A proline sits in a loop on the surface of this target, an ABM domain-containing protein from Pseudomonadota. To one side lie hydrophobic side chains from helices and strands, and around it are exposed backbone groups and scattered charges. The binder is a 118-residue nanobody. All structures and binding effects here are computed rather than measured, and may be mistaken.

Target sequence: MFVLLVELQADQGRSEELESLLRSLVALAEHEPGTLFYAVQRPQVETDTFVLYEYYEDKAAWETHMNSEPVQNKIKCFESLLKVSPKIIFHDVVSATAISNGPRT

Starting nanobody: QVQLVEYGGGSVQAGGYLRLSCVASGSTSIILFMGWYRQAPGKERELVASILRKGNAEYADSVKGRFTISRDNAKNTVYLQMNSLKPEDTAVYYCAAGRFSPNVPDYWGQGTQVTVSS

Predicted structure:
């Protein structure tokens, strides 16, 4: 399993546009076979920050997600919406409940 | 594919300055950020500075106020102006670029040596 946390900061006044873009990335991820879990959330005390938890079968599945044309087209939109480059923290899974693959078709 | 070529490395005395440049060519429309990294002997490669296409920049704490990253989008070129250089700035400096985060650049240059002597 390949796991990462992504932090995104919206540029001033761009949080709602960034949220809309991120919702569309979740919709794409729903149908990706190697994408096990893809969640977008916000810290309760901040309005411009988004945090993503992304779980993939392996690193190759993450690379497939990043290389897919629909995902690349969405990621290009980050250029105008972000205050800073995305921050990634890779994680080793210590313990987890099972992840369902049911909705991916 | 993207190719990155670095220019401007060299030797300088402490308190001096250097300007590095990195020219990107190929499929550059997919690049979200460009950045400079450095690796001193026996140390891990570290991010020095990164810049988004629209010009927003970030810096390592150790170089803030001394280094300035900038870019010329028409030339697909990123610059690192290094002022008030210290011996601890001695490292191989690498240009990198990527589609997403500076943690995971997709493309790397070959590196250029910067040596700062007292």
């Amino acid at each position: 399993m390949f796991v990462l946390l992504v932090e995104l900061q919206a540029d001033q006044g761009r949080s709602e546009e960034l949220e809309s873009l991120l919702r569309s990335l979740v919709a794409l991820a729903e149908h990706e076979p190697g994408t096990l879990f893809y969640a977008v959330q916000r810290p309760q005390v901040e309005t411009d920050t988004f945090v993503l938890y992304e779980y993939y079968e392996d690193k190759a599945a993450w690379e497939t997600h990043m290389n897919s044309e629909p995902v690349q087209n969405k990621i290009k939109c980050f250029e105008s919406l972000l205050k800073v480059s995305p921050k990634i923290i890779f994680h080793d899974v210590v313990s987890a409940t099972a992840i369902s693959n049911g909705p991916r078709t | 594919q993207v190719q990155l070529v670095e220019y401007g490395g060299g030797s300088v005395q402490a308190g001096g300055y250097l300007r590095l440049s990195c020219v990107a060519s190929g499929s550059t429309s997919i690049i979200l950020f460009m950045g400079w990294y450095r690796q001193a002997p026996g140390k891990e490669r570290e991010l020095v500075a990164s810049i988004l296409r629209k010009g927003n920049a970030e810096y390592a704490d150790s170089v803030k106020g001394r280094f300035t990253i900038s870019r010329d989008n028409a030339k697909n070129t990123v610059y690192l102006q290094m002022n008030s250089l210290k011996p601890e700035d001695t490292a191989v400096y690498y240009c990198a670029a990527g589609r997403f985060s500076p943690n995971v650049p997709d493309y790397w240059g070959q590196g250029t040596q910067v040596t700062v002597s007292s």

Residues are numbered sequentially along each chain, without an antibody numbering scheme, which makes that proline the target's P86. Every mutation is in the nanobody, and each design is compared with the parent, the best design up to that point.

## Position 100

F100->Y adds a hydroxyl to a CDR3 ring that nestles among the target's V6, M66, I75, F78, P86 and I88. Is it true that this changes binding very little?

It is, by prediction. Tyrosine loses V6 but keeps the other contacts, so either ring seems to serve. The parent keeps F100.

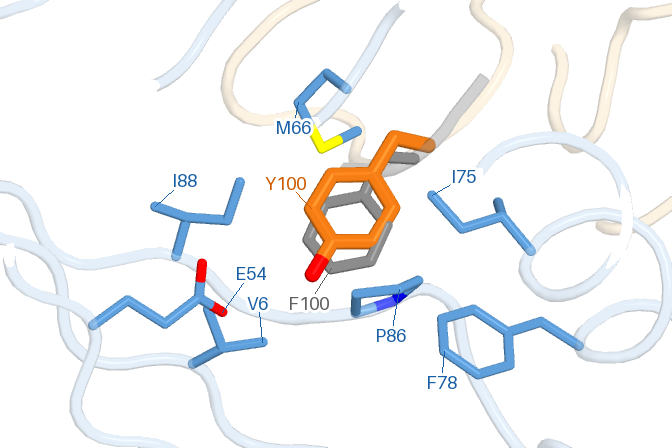
F100->Y amid target V6, M66, I75, F78, P86 and I88, with the old side chain gray, the new one orange and target residues blue. The close-ups each come from a single predicted structure, whose polar contacts are dashed; the text counts only contacts that most of the models share.

## Position 58

E58->P replaces a CDR2 glutamate that rests against target V84. Does it make a better binder?

No, a worse one is predicted. Proline makes no lasting target contact, although the nanobody's L52 picks up target L82. Lost reach or a constrained backbone could be responsible, and E58 stays.

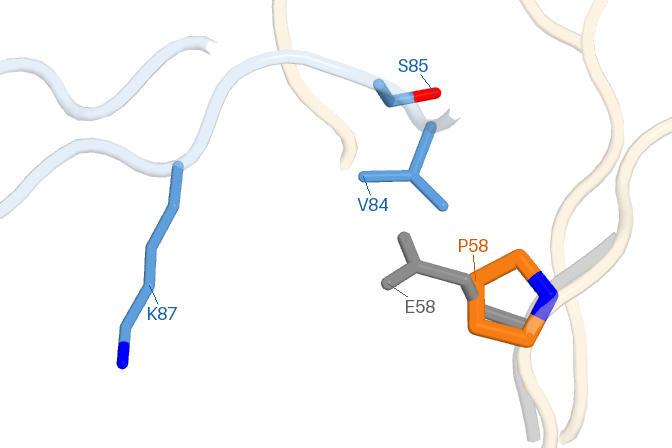
E58->P near target V84, S85 and K87.

## Positions 56 and 102

This design pairs N56->Q in CDR2 with P102->Y in CDR3. N56 lies against target K83 and hydrogen-bonds to its backbone, while P102 touches target S85. How does it compare with the parent?

It is predicted to bind far more weakly. Q56 only grazes K83. Y102 makes a backbone hydrogen bond to S85 and contacts target P86 and K87, and the nanobody's V104 reaches target I88, but its L32 loses target F78 and P86. The new contacts may come at the price of a shifted fit. Neither mutation can be blamed alone, and both are dropped.

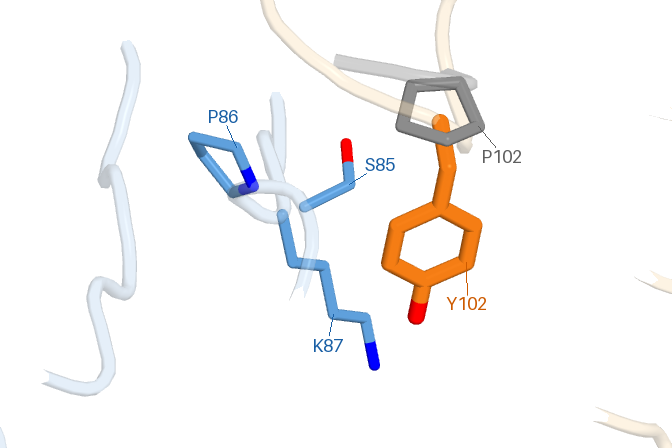
P102->Y beside target S85, P86 and K87.

## Positions 29 and 32

S29->Q and L32->V both fall in CDR1. S29 has no regular partner, whereas L32 leans on the target's F78, E79 and P86. Is binding tighter or looser?

Looser, the prediction says. Q29 finds no partner either, and V32 keeps only E79, though the nanobody's E58 gains a hydrogen bond to the backbone of target S85. Valine may be too short to reach the hydrophobic surface, but the pair leaves that uncertain. The parent stands.

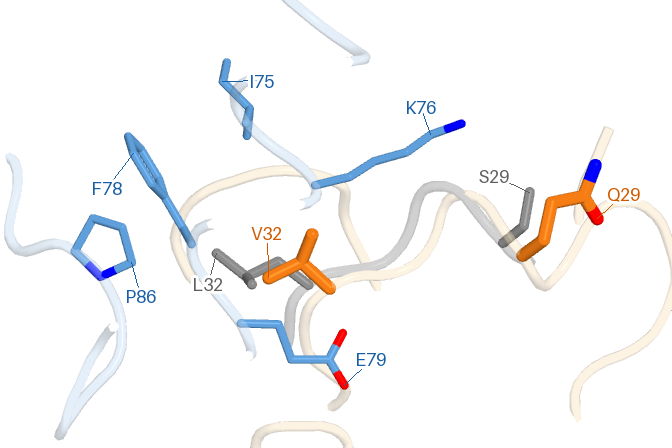
S29->Q and L32->V, with target F78, E79 and P86.

## Position 54

K54->Y changes a CDR2 lysine that forms a salt bridge with target D11 and hydrogen-bonds to the backbone of target S80 and L82. How well does the nanobody bind afterward?

Probably less well, going by the model. Tyrosine settles against target E79 and S80 but loses the lysine's polar bonds. A positive charge likely suits this cluster of acidic and backbone oxygens better, so K54 stays.

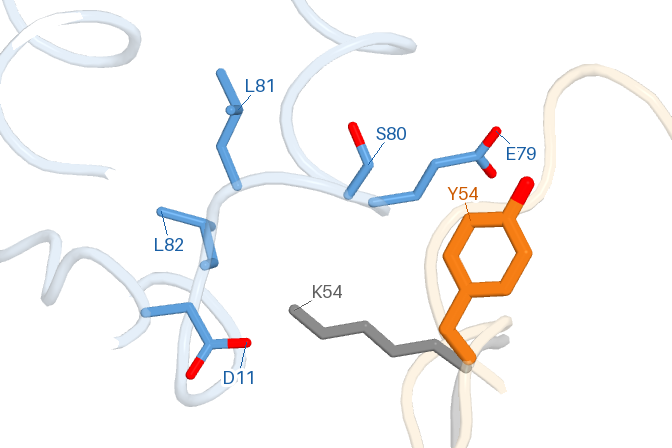
K54->Y near target D11, E79, S80 and L82.

## Positions 30 and 33

I30->S and F33->W alter the edge of the interface in CDR1, where I30 brushes target K76 and F33 brushes target S85. What do they do to binding?

They are predicted to strengthen it, and this design becomes the parent. The contacts do not explain why: both new residues remain just as marginal, and the nanobody's N103 even stops packing against target I88. An effect on loop shape is possible, but neither mutation can take the credit alone.

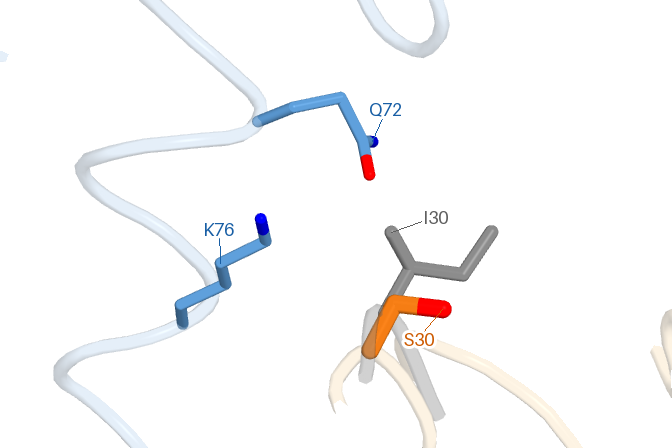
I30->S near target Q72 and K76.

## Positions 52 and 99

L52->R changes a CDR2 leucine lying on target V84 and S85, and R99->A removes a CDR3 side chain that hydrogen-bonds to target N67. True or false: binding hardly changes?

False, as predicted binding deteriorates sharply and the model cannot place the nanobody reliably. A long, charged arginine may fit poorly against V84, or the bond to N67 may be missed. Both mutations are discarded.

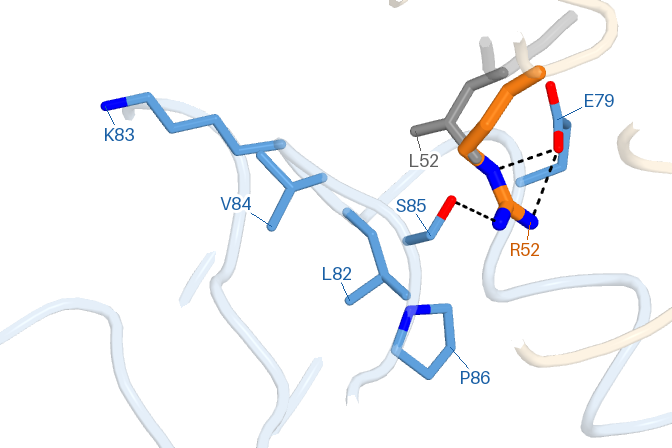
L52->R, with target L82, K83, V84 and S85.

## Position 28

T28->I swaps a CDR1 threonine that makes no consistent target contact. Is the result a better binder?

No, it is predicted to be about the same. Isoleucine also stays clear of the target, so its added hydrophobicity seems to have nothing to work on. T28 remains.

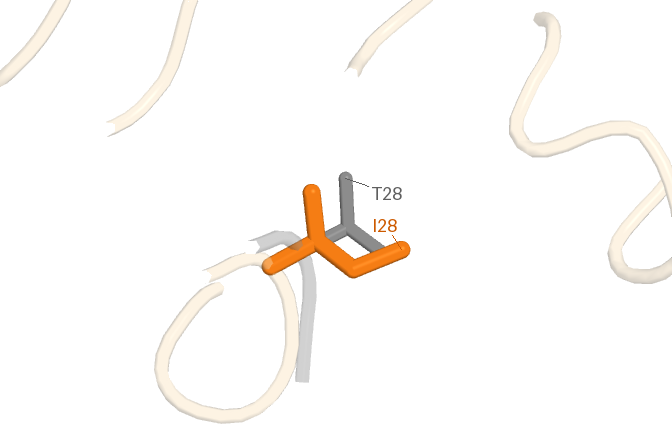
T28->I, with no target residue close enough to be drawn.

## Position 33

W33->L replaces the parent's CDR1 tryptophan, which only skims target S85. How does this variant bind relative to the parent?

Far more weakly, by prediction, and no dependable binding arrangement emerges. So faint a contact cannot account for that. Since phenylalanine and tryptophan both support the modelled complex, an aromatic ring here may brace the nanobody's own loops. W33 stays.

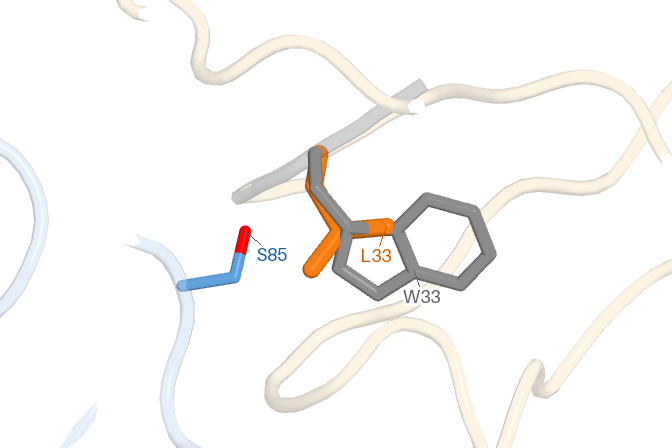
W33->L near target S85.

## Position 56

N56->E puts an acid in place of the CDR2 asparagine that touches target K83 and bonds to its backbone. Does the design hold on more tightly or more loosely?

More loosely, according to the model. E56 barely reaches K83 and forms no salt bridge, although the nanobody's E58 gains a hydrogen bond to target S85. Glutamine also lost the backbone bond, which suggests that asparagine's shorter amide has the geometry for it. N56 stays.

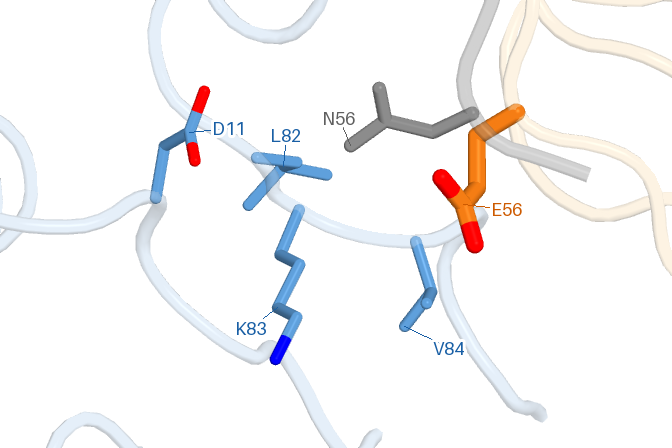
N56->E near target L82, K83 and V84.

## Position 54 with glutamine

K54->Q removes the CDR2 charge that, in this parent, pairs with target D11 while also bonding to the backbone of target L82. How well does the nanobody bind now?

Probably much less well, the model suggests. Glutamine keeps the L82 bond and the nanobody's E58 gains one to target S85, but the salt bridge is gone. Together with the tyrosine result, this points to the charge as lysine's main contribution. K54 is retained.

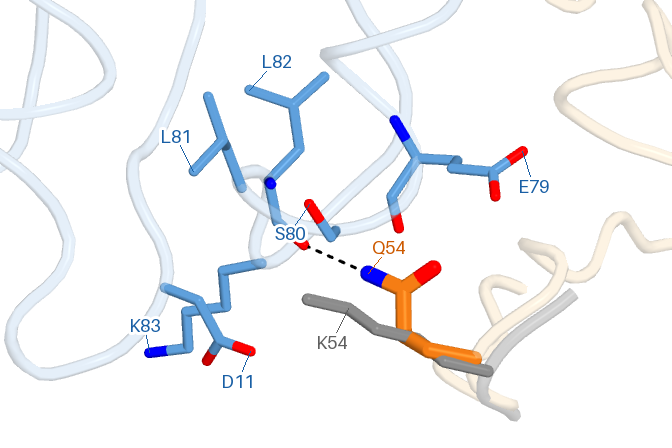
K54->Q near target D11, S80 and L82.

## Position 58 with alanine

E58->A trims a CDR2 glutamate that now touches target V84, hydrogen-bonds to the backbone of S85 and forms a salt bridge with K87. What does that do to binding?

It weakens predicted binding. Alanine, like proline, loses touch with the target. Because alanine imposes no comparable backbone constraint, the missing glutamate side chain is the simpler explanation for both results. E58 stays.

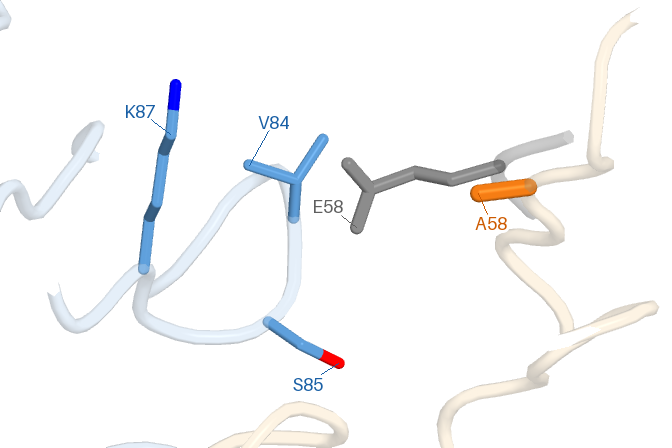
E58->A near target V84, S85 and K87.

## Position 103

N103->D turns an amide into an acid in CDR3, where N103 hydrogen-bonds to the backbone of target I88. Is it fair to say that binding scarcely changes?

No, it is predicted to improve, and this design becomes the parent. D103 keeps the hydrogen bond and also packs against I88, as does the nanobody's V104. The loop may sit more snugly along this strand. Target K87 is nearby and could favor an acid, though no salt bridge to D103 appears.

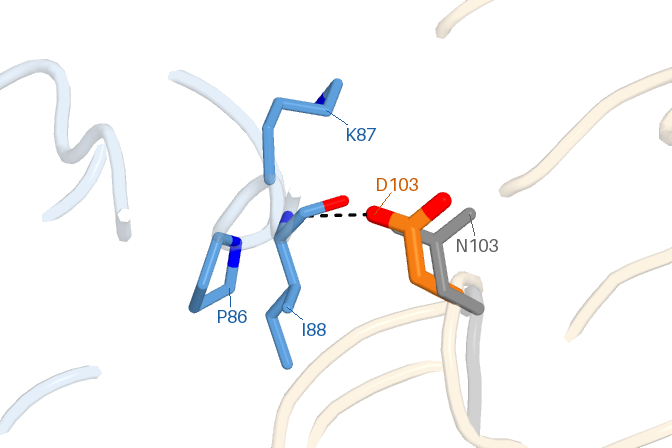
N103->D beside target P86, K87 and I88.

## Position 100 with serine

F100->S replaces the CDR3 ring surrounded by target V6, M66, I75, F78, P86 and I88. Does this make a better binder?

No, the prediction is for a worse one. Serine only grazes M66, P86 and I88, and the nanobody's V104 loses I88. With tyrosine tolerated, the likely requirement is a large ring that fills this hydrophobic pocket. F100 stays.

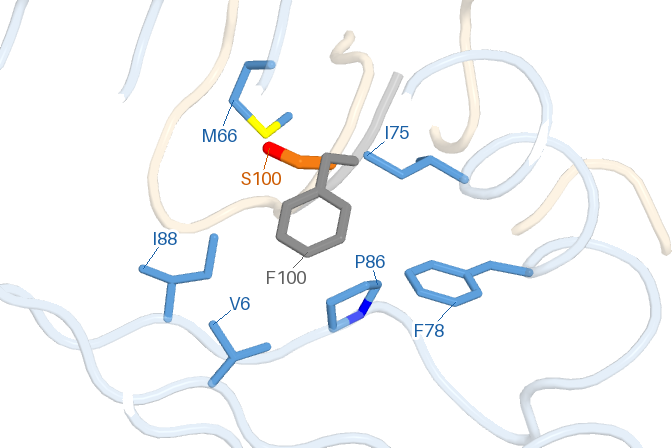
F100->S amid target V6, M66, I75, F78, P86 and I88.

## Position 52

L52->V shortens the CDR2 side chain resting on target V84 and S85. How does the variant compare with the parent?

It is predicted to bind about equally well. Valine keeps both contacts, while the nanobody's K54 adds a bond to the backbone of target E79 and its V104 touches target W62. A smaller hydrophobic residue appears sufficient, but the parent keeps L52.

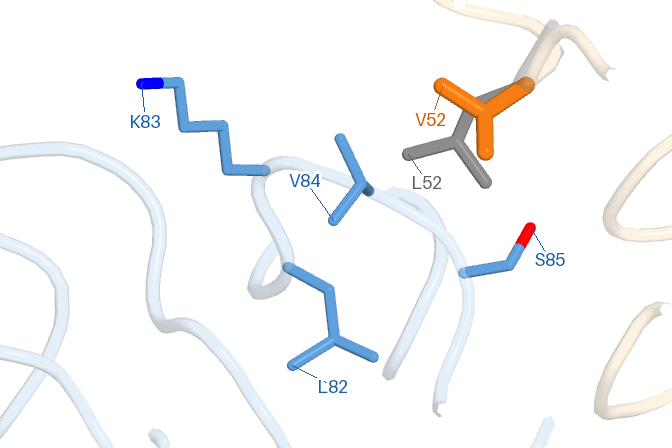
L52->V beside target V84 and S85.

## Position 31

I31->L rearranges the branching of a CDR1 residue with no persistent target contact. Is binding tighter or looser?

Neither, as far as the model can tell. Leucine finds no partner either, which probably explains the indifference, and a new contact between the nanobody's R99 and target Q72 brings no evident benefit. I31 remains.

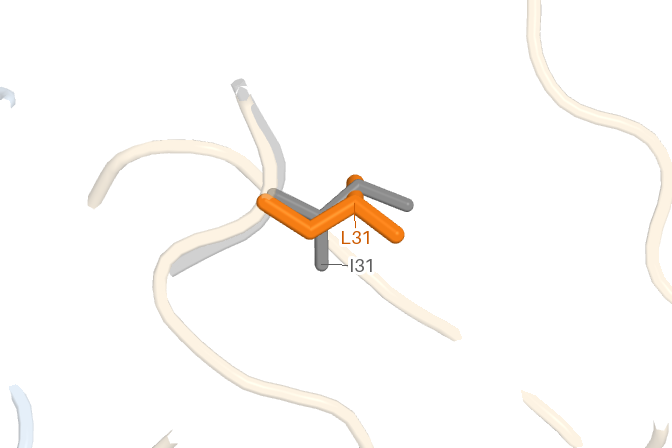
I31->L, with no target residue near enough to show.

## Positions 32 and 101

L32->V in CDR1 comes with S101->N in CDR3. L32 touches target F78, E79 and P86, while S101 lies against target P86 and I88 and hydrogen-bonds to the P86 backbone. How well does this design bind?

Probably far less well, with no convincing pose predicted. Valine may again fall short, and asparagine may crowd the space beside P86. Their effects cannot be separated, and neither is kept.

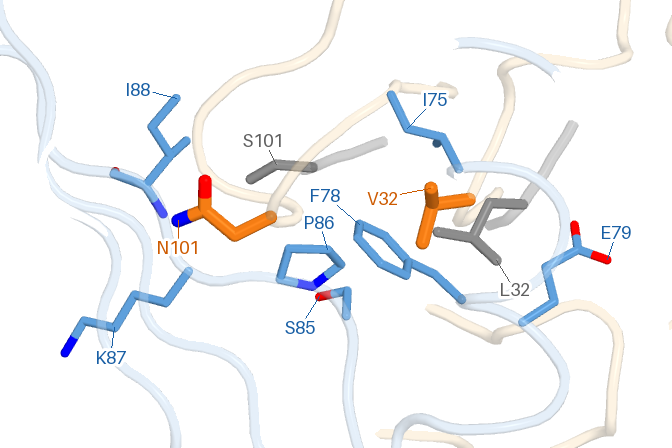
L32->V and S101->N around target F78, E79, P86 and I88.

## Positions 99 and 101

R99->G and S101->G strip two CDR3 side chains. R99 hydrogen-bonds to target N67, and S101 bonds to the backbone of target P86 while touching P86 and I88. What happens to binding?

It weakens greatly in the prediction. Both hydrogen bonds vanish, G99 only brushes target I75, and G101 only brushes target S85 and P86. The nanobody's L32 also loses P86. Glycines on either side of F100 may additionally loosen the loop. The parent stands.

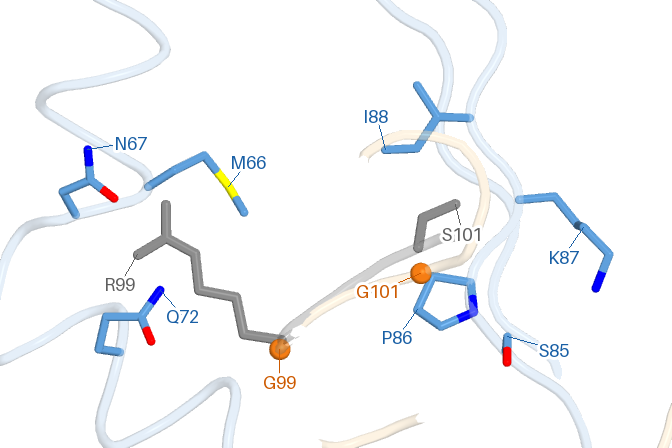
R99->G and S101->G near target N67, S85, P86 and I88.

## Positions 53 and 56

R53->Y joins N56->E in CDR2. R53 lies against target E79 and forms a salt bridge with it, while N56 touches target K83 and bonds to its backbone. True or false: binding is little changed?

False, because predicted binding drops steeply. Y53 still touches E79 but cannot pair with its charge, and E56 barely meets K83. The nanobody's E58 loses target V84, while its R99 gains target Q72. N56->E alone cost less in an earlier parent, so losing R53 probably adds to the damage. Neither mutation is kept.

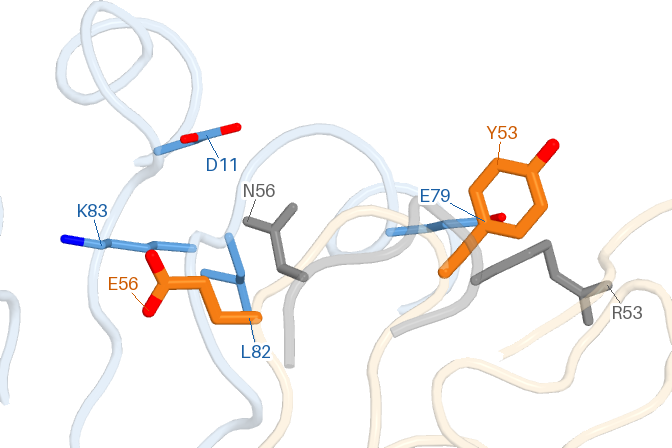
R53->Y and N56->E near target D11, E79 and K83.

## What the target wants

The best design carries I30->S, F33->W and N103->D. It is predicted to bind far better than the starting nanobody, with moderate confidence in the modelled interface.

Final nanobody: QVQLVEYGGGSVQAGGYLRLSCVASGSTSSILWMGWYRQAPGKERELVASILRKGNAEYADSVKGRFTISRDNAKNTVYLQMNSLKPEDTAVYYCAAGRFSPDVPDYWGQGTQVTVSS

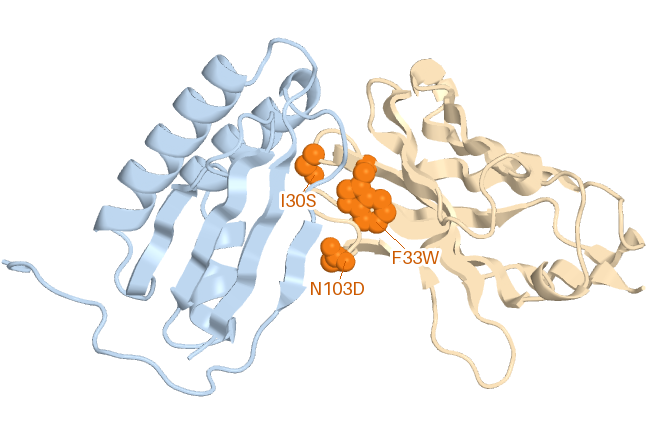
The final complex, with the target pale blue, the nanobody pale orange and the side chains that differ from the start as orange spheres.

The predictions favor a large aromatic ring at nanobody position 100, filling the pocket beside target F78 and P86. Along the neighboring strand they favor aspartate at 103, bonded to the backbone of target I88. In CDR2 they favor lysine at 54 for target D11, asparagine at 56 for the backbone of target K83, and glutamate at 58 beside target V84 and K87.

Nanobody position 33 appears to need an aromatic ring despite its faint contact, and 52 accepts leucine or valine. L32, R53, R99, S101 and P102 look worth keeping, though the evidence comes only from paired mutations. The swaps at 28 and 31 make little predicted difference.

The predictions argue against emptying the hydrophobic pocket, removing the charges that meet the target's own, or lengthening a side chain that already reaches the target's backbone.